The target is an Hpt domain-containing protein from Shewanella indica.

Target sequence: MREQLLHELLNANEADLISLKSALKDGDEDKTKSIAHKIKGAAKIISATSIVKHCEQLEQAETLEEASVYLVTLSNSLEHLAGDIRSYLSSKKKEQMDFAI

Starting minibinder sequence: MNSEEEIAKIVFEFLQEKFEEEPYTEERLRKQLAELAEILLSLGESPEVVKEIIKEVFEVLIEIPEHLKKQ

The predicted pose of the binder on its target:
């Protein structure tokens, strides 16, 4: 279950980031904020506080120009998170197999 | 009919929705997990399967490594 939940989080963040970039490019402010809100919920599952803050900044953006700035920061943070999750899943599989005692 | 992947998606979407307001506490987590258990039972999962799922979800939420939290 745990590994599947983290895979679902990876898949959701990847898909949502693509949709977020598209919504912002289309100037769809309501959709942009809705997707940022969704990403924030996923980040809270694993207590990714920096990503939560970036999502909140994007939700509170008053202009599309502000949202574009916060999107860059959020995108970078999500890419770092994805790398860390994949690394964790690799070590978790090893721990399950190598558990002594 | 409910595969492990389908169940994981349901669990993820529930947690994603419930966690948007505030960081979880142990008390809030237990309340939310009780709600999740009721949803899974309503979808036709057996009580024994539901207990196993809730146990695993609790372990994920408590034992996420510190480096993931720094993101």
């Amino acid at each position: 279950m745990r590994e599947q939940l983290l895979h679902e989080l990876l898949n959701a963040n990847e898909a949502d980031l693509i949709s977020l970039k598209s919504a912002l490019k289309d100037g769809d402010e309501d959709k942009t904020k809705s997707i940022a809100h969704k990403i924030k919920g996923a980040a809270k599952i694993i207590s990714a506080t920096s990503i939560v803050k970036h999502c909140e900044q994007l939700e509170q953006a008053e202009t599309l120009e502000e949202a574009s700035v916060y999107l860059v920061t959020l995108s970078n943070s999500l890419e770092h998170l994805a790398g860390d999750i994949r690394s964790y899943l690799s070590s978790k599989k090893k721990e399950q197999m190598d558990f002594a005692i | 009919m409910n595969s492990e992947e389908e169940i994981a998606k349901i669990v993820f979407e529930f947690l994603q929705e419930k966690f948007e307001e505030e960081p979880y506490t142990e008390e809030r987590l237990r309340k939310q997990l009780a709600e999740l258990a009721e949803i899974l039972l309503s979808l036709g999962e057996s009580p024994e399967v539901v207990k196993e799922i809730i146990k695993e979800v609790f372990e994920v939420l408590i034992e996420i490594p510190e480096h993931l939290k720094k993101q």

All structures here are computed, and the effects on binding are estimates drawn from them that no experiment has tested.

The first step changes the binder at Ala8→Val, Val11→Phe and Tyr24→Thr, and the variant underperforms the starting design in silico. In the binder's first helix, Ala8 originally lies against the target's Gln4 and Val11 against its Leu5, while Tyr24, in a loop, has no stable partner. The variant cannot be placed reliably on the target. Larger side chains may crowd the two helix positions, but the effects of the three changes cannot be separated. The starting sequence remains the working design.

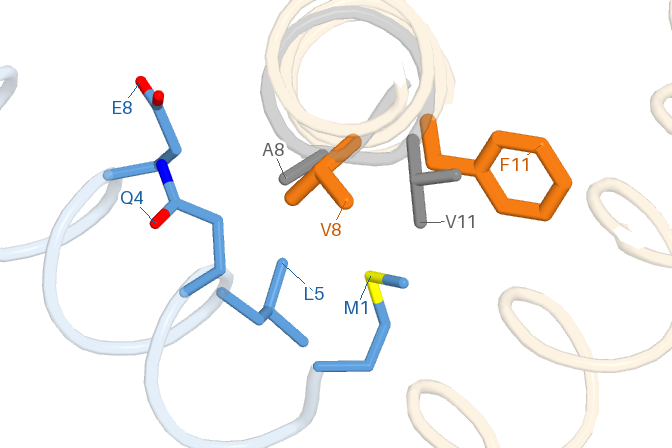
Ala8→Val and Val11→Phe near the target's Met1, Gln4, Leu5 and Glu8, with old side chains in gray, new ones in orange and target residues in blue. Each close-up shows one of several predicted models, with close polar atoms joined by dashes; the text goes by what most predictions agree on, which may be fewer bonds.

The next step combines Glu59→Asp, Glu63→Asp and Lys70→Gly in the binder's third helix, and is predicted to be neutral. Asp63 retains the salt bridge that Glu63 makes with the target's Arg2, so a shorter acid appears able to serve. Position 59 still has no lasting contact, Gly70 grazes the target's Ser50, and the binder's Pro65 settles against the target's Ser47. None of the changes is kept.

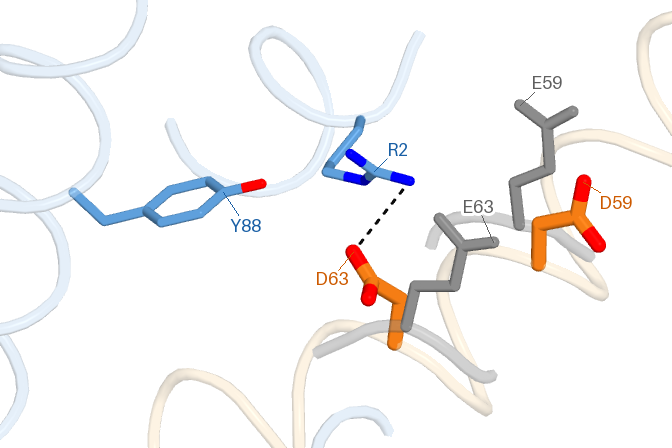
Glu63→Asp and Glu59→Asp, shown with the target's Arg2 and Tyr88.

Phe12→Arg, in the first helix, is predicted to be deleterious. The phenylalanine ring sits among the target's Leu9, Ala12, Ala42 and Ile45 and alongside its Glu8, a largely nonpolar patch. With arginine there, the model finds no dependable binding arrangement. The likely cost is that of exchanging a broad hydrophobic surface for a charged group that prefers water, which the nearby glutamate does not seem to offset. Phe12 stays.

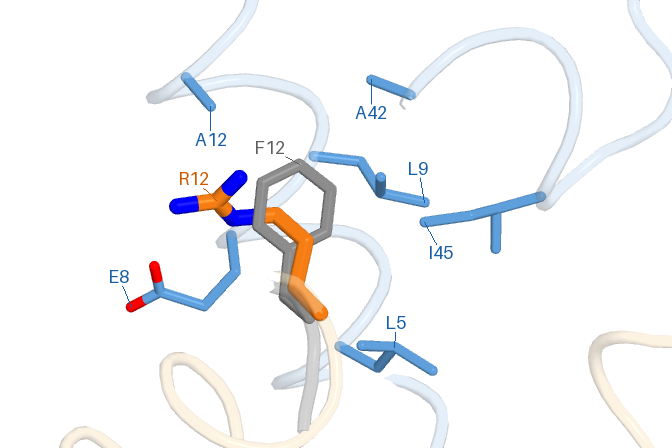
Phe12→Arg amid the target's Leu5, Glu8, Leu9, Ala12, Ala42 and Ile45.

With Lys69→Thr, near the end of the third helix, predicted binding is essentially unchanged. Lysine only brushes the target's Ser47, and threonine rests against it more fully. This small contact at the rim seems to count for little, and the working design keeps its lysine.

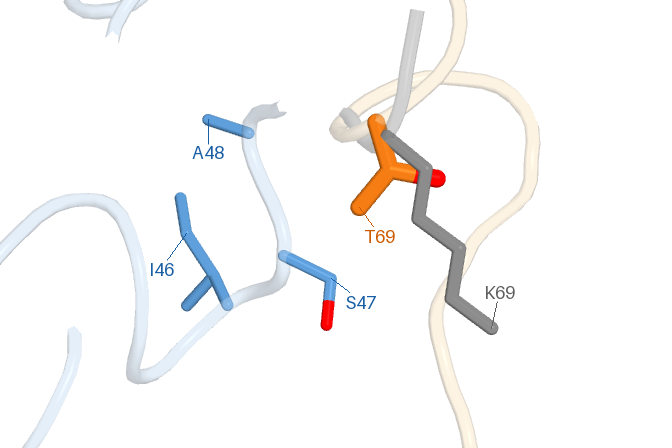
Lys69→Thr beside the target's Ile46, Ser47 and Ala48.

A variant carrying Phe12→Met, Ile64→Ser and Lys70→Phe underperforms in silico. Phe12 had filled the nonpolar patch, and Ile64, in the third helix, had leaned on the target's Ile46, whereas Lys70 had no consistent partner. The new position of the binder is too uncertain for contacts to be read. Losing an aromatic ring at one site and a hydrophobic side chain at another could each weaken the interface, although no single change can be blamed. All three are discarded.

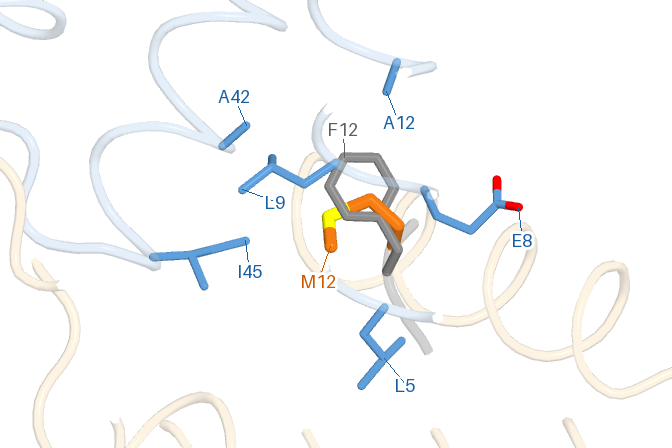
Phe12→Met, shown with the target's Leu5, Glu8, Leu9, Ala12, Ala42 and Ile45.

Glu59→Gln is predicted to be neutral. The glutamate has no persistent contact at this stage, and the glutamine makes only a glancing one with the target's Arg2. Together with the earlier aspartate, this suggests that neither length nor charge matters much here. Glu59 is retained.

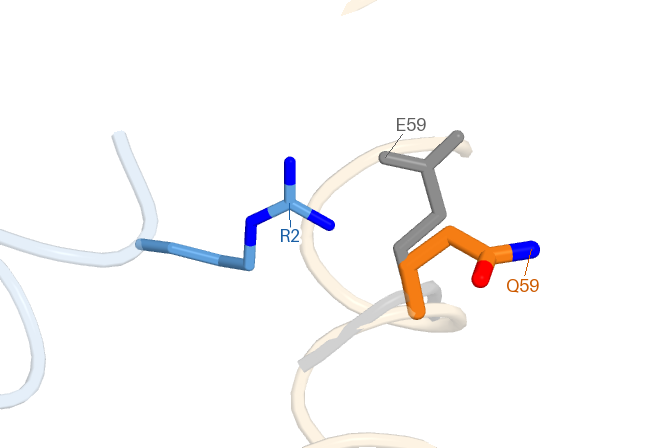
Glu59→Gln near the target's Arg2.

Tyr24→Arg, in the loop after the first helix, outperforms the working design in silico. Where tyrosine had no regular partner, arginine forms a hydrogen bond with the target's Ser47. Its long, flexible side chain ends in hydrogen-bond donors, which plausibly lets it reach the target from a loop. Elsewhere, the binder's Glu4 closes against the target's Met1, and its Glu56 gains hydrogen bonds to the backbone of the target's Met1 and Arg2. Arg24 enters the working design.

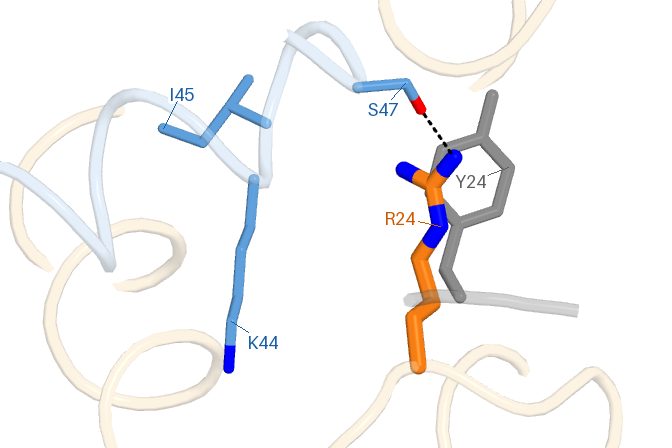
Tyr24→Arg, shown with the target's Lys44, Ile45 and Ser47.

The step Lys69→Arg makes no appreciable difference in silico. Lysine has no firm contact in the current model, and arginine lies against the target's Ser47. As with threonine, touching that serine from this position brings no predicted benefit, so the change is left behind.

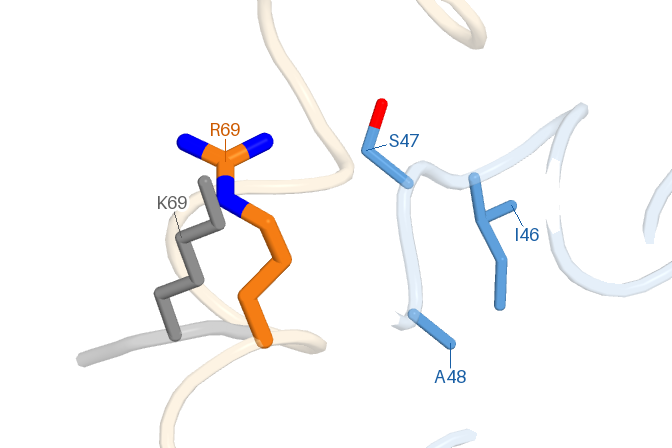
Lys69→Arg next to the target's Ile46, Ser47 and Ala48.

Ile64→Met is predicted to be strongly beneficial. In the working design, isoleucine touches the target's Leu6, Ile46 and Tyr88. Methionine keeps Ile46 and Tyr88 and reaches Ile85, while the binder's Val60 takes up contact with Leu6. A longer, unbranched hydrophobic side chain probably fits further into this nonpolar recess than isoleucine can. The first helix adjusts as well: Leu15 meets the target's Leu5 and Glu20 hydrogen-bonds to its His37, though Gln16 loses side-by-side contact with its Lys38. Met64 is carried forward.

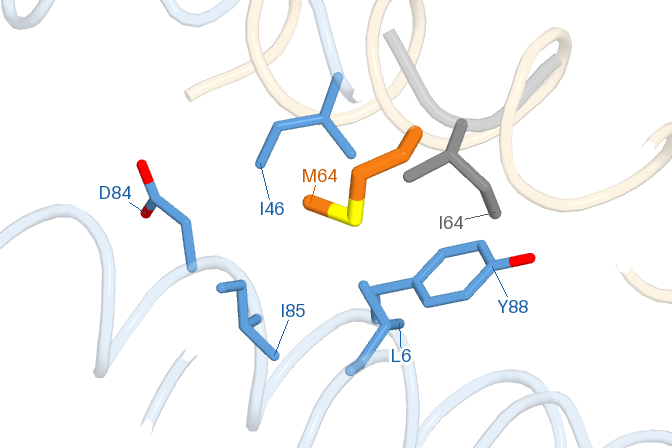
Ile64→Met among the target's Leu6, Ile46, Asp84, Ile85 and Tyr88.

Together, Lys9→Arg, Glu21→Asp and His67→Tyr are predicted to be neutral. Arg9, in the first helix, adds a salt bridge to the existing contact with the target's Glu8, and Asp21, in the loop, comes to touch the target's Lys44. In the third helix, His67 lies along the target's Ser87 and Tyr88 and hydrogen-bonds to the backbone of Asp84 and Tyr88. Tyrosine preserves most of this, trading the Asp84 bond for one to Ser87. However, the binder's Glu20 loses the target's His37, and Met64 loses the target's Ile85. Gains and losses may cancel, and the working design is unaltered.

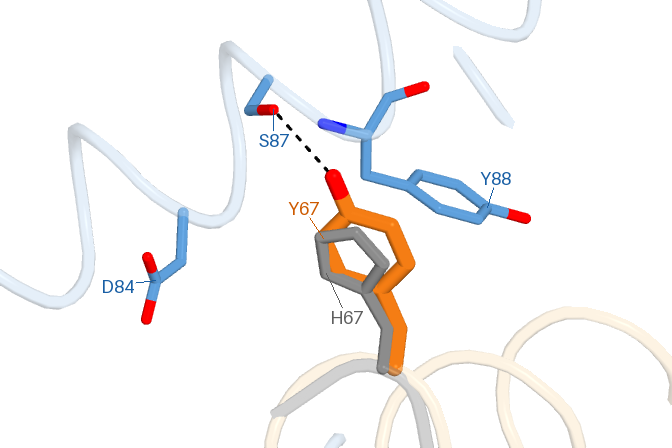
His67→Tyr, shown with the target's Asp84, Ser87 and Tyr88.

On its own, His67→Trp underperforms in silico. Tryptophan still touches the target's Tyr88, but turns toward its Arg2 and Leu6, giving up Ser87 and the backbone hydrogen bonds that histidine made. The binder's Glu4, Ile7 and Ala8 also lose their hold on the target's Met1, and a few contacts gained elsewhere do not compensate. Since the tyrosine variant kept hydrogen bonds here and was tolerated, the site seems to suit a ring that can maintain them better than a bulkier one that does not. His67 remains.

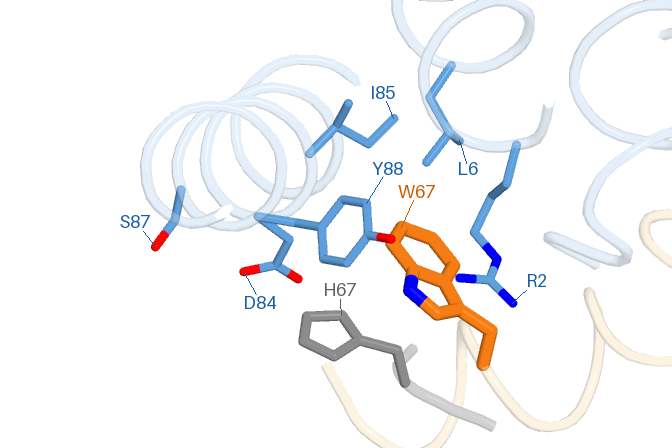
His67→Trp, shown with the target's Arg2, Leu6, Asp84, Ile85, Ser87 and Tyr88.

The combination of Phe12→Met, Leu15→Val and Phe19→Leu, all in the first helix, is predicted to be strongly deleterious. Met12 touches only the target's Leu5 and Leu9, abandoning Glu8, Ala12, Ala42 and Ile45. Val15 and Leu19 keep the target's Ile45 but lose its Leu5 and Lys44, respectively. Hydrogen bonds from the binder's Gln16 to the target's Lys38 backbone and from Glu20 to the target's His37 also disappear. All the replacements are hydrophobic yet smaller, which suggests that this face needs volume and shape as well as nonpolar character. The original residues stay.

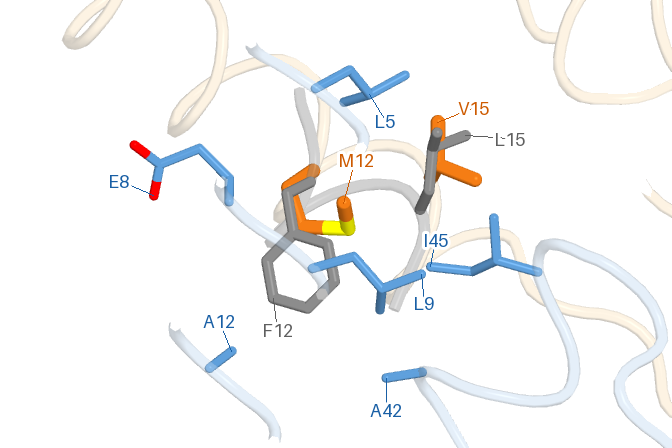
Phe12→Met and Leu15→Val facing the target's Leu5, Glu8, Leu9, Ala12, Ala42 and Ile45.

A step with Glu4→Lys, Ile7→Val and Glu20→His, also in the first helix, outperforms the working design in silico. Lys4 stays against the target's Gln4 but lacks the glutamate's hydrogen bond to the Met1 backbone, and Val7 touches the target's Met1 as isoleucine did. Glu20 contacted only the target's His37, whereas His20 keeps that hydrogen bond, adds one to the His37 backbone and spreads onto Lys40 and Gly41. The binder's Glu22 gains a salt bridge with the target's Lys44 and Phe12 gains its Leu5, while Val11 lets go of that leucine and Arg24 of the target's Ile45 backbone. A flat, polar ring at position 20 is a plausible source of the benefit, but it is not tested alone. All three changes join the working design.

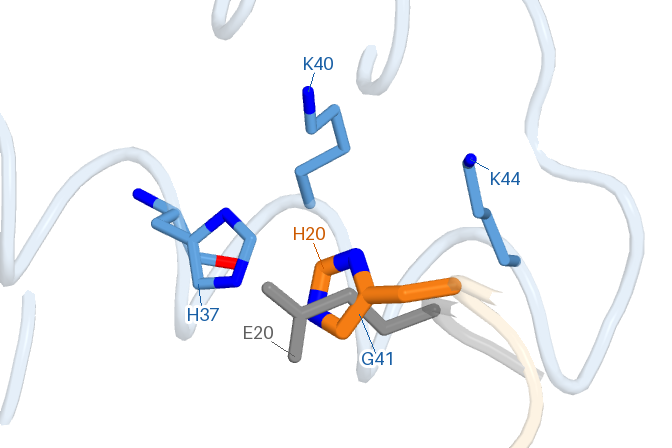
Glu20→His beside the target's His37, Lys40, Gly41 and Lys44.

For Glu5→Lys, Glu21→Asp and Lys69→Asn, the predicted effect is strongly deleterious. Glu5, in the first helix, only skims the target's Glu8, and the other two residues have no settled partners, yet the variant yields no trustworthy model of the complex. The contacts do not explain this. The charge reversal could disturb the binder's own helix, but that is conjecture. The changes are dropped.

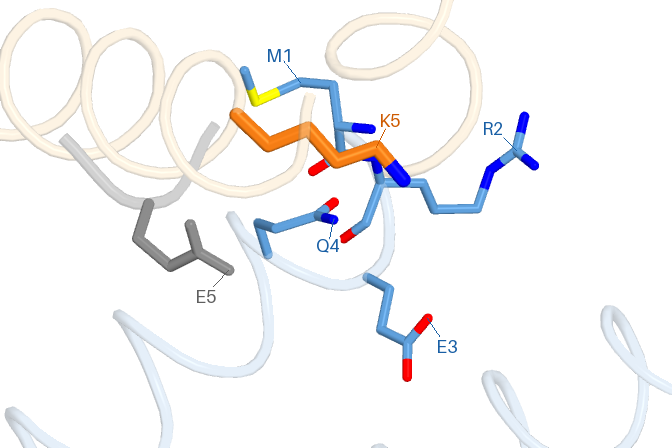
Glu5→Lys near the target's Met1, Arg2, Glu3 and Gln4, with the variant laid onto the earlier design's pose.

The set Val7→Ile, Lys9→Arg and Glu21→Asp underperforms in silico by a wide margin. Arg9 again forms a salt bridge with the target's Glu8, but Ile7 makes only marginal contact with the target's Met1, as does Asp21 with its Lys44. The binder's Ala8, Phe12 and His20 lose, respectively, the target's Met1, Leu5 and His37 backbone, while Val11 regains Leu5 and Gln71 hydrogen-bonds to the target's Asp84. The first helix may be seated differently. All three residues were present in an earlier variant that was neutral, so their cost seems to depend on the surrounding sequence. None is adopted.

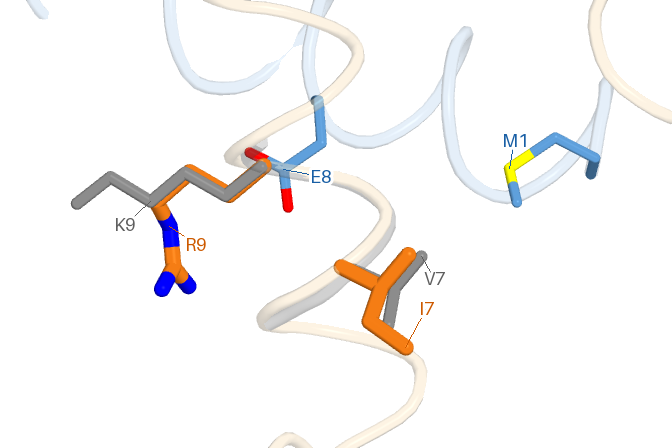
Lys9→Arg and Val7→Ile, shown with the target's Met1 and Glu8.

Glu56→Asp, in the third helix, is predicted to be neutral. The shorter acid still lies against the target's Met1 and hydrogen-bonds to its backbone, but no longer bonds to the backbone of Arg2. That bond appears dispensable, and the working design keeps Glu56.

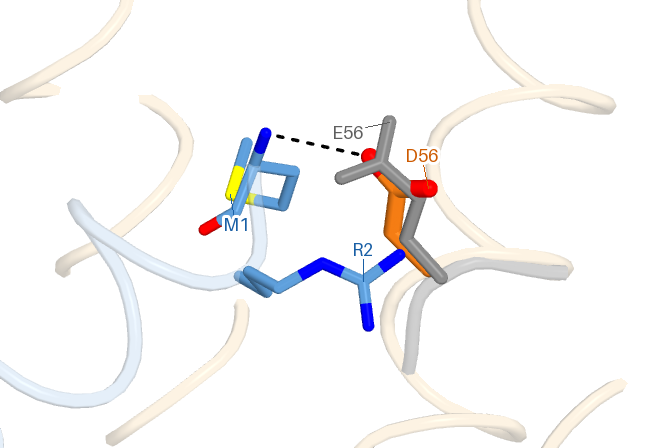
Glu56→Asp next to the target's Met1 and Arg2.

The best design overall carries Glu4→Lys, Ile7→Val, Glu20→His, Tyr24→Arg and Ile64→Met. It far outperforms the starting design in silico, and its interface is modeled with confidence.

Final sequence: MNSKEEVAKIVFEFLQEKFHEEPRTEERLRKQLAELAEILLSLGESPEVVKEIIKEVFEVLIEMPEHLKKQ

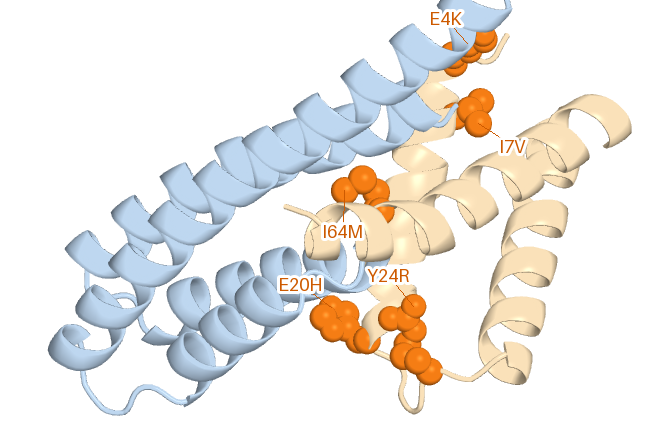
The whole final complex, with the target in pale blue, the binder in pale orange and the side chains that differ from the start as orange spheres.

For this target, the predictions favor hydrophobic anchors on both the first and third helices of the binder. On the first, they favor large side chains: Phe12 in the patch formed by the target's Leu5, Leu9, Ala12, Ala42 and Ile45, supported by Leu15 and Phe19 over Ile45. On the third, they favor a long, flexible methionine at position 64, which in the final model lies among the target's Leu6, Ile46, Ile85 and Tyr88.

Around these anchors, the models prefer polar side chains that can hydrogen-bond to the target, often to its backbone. Histidine suits position 67, beside the target's Asp84 and Tyr88, and probably position 20, beside its His37. Arginine suits position 24, although its partner varies among models and is the target's Lys44 backbone in the final one. Positions 56, 59, 63 and 69 tolerate modest substitutions without a predicted gain.

The predictions argue against arginine at position 12, against shrinking positions 12, 15 and 19 together, and against tryptophan at position 67. Less certainly, they discourage extra bulk at positions 8 and 11 and a small polar residue at position 64. A new contact at the rim, even a salt bridge, does not by itself signal stronger predicted binding, particularly when contacts elsewhere are lost.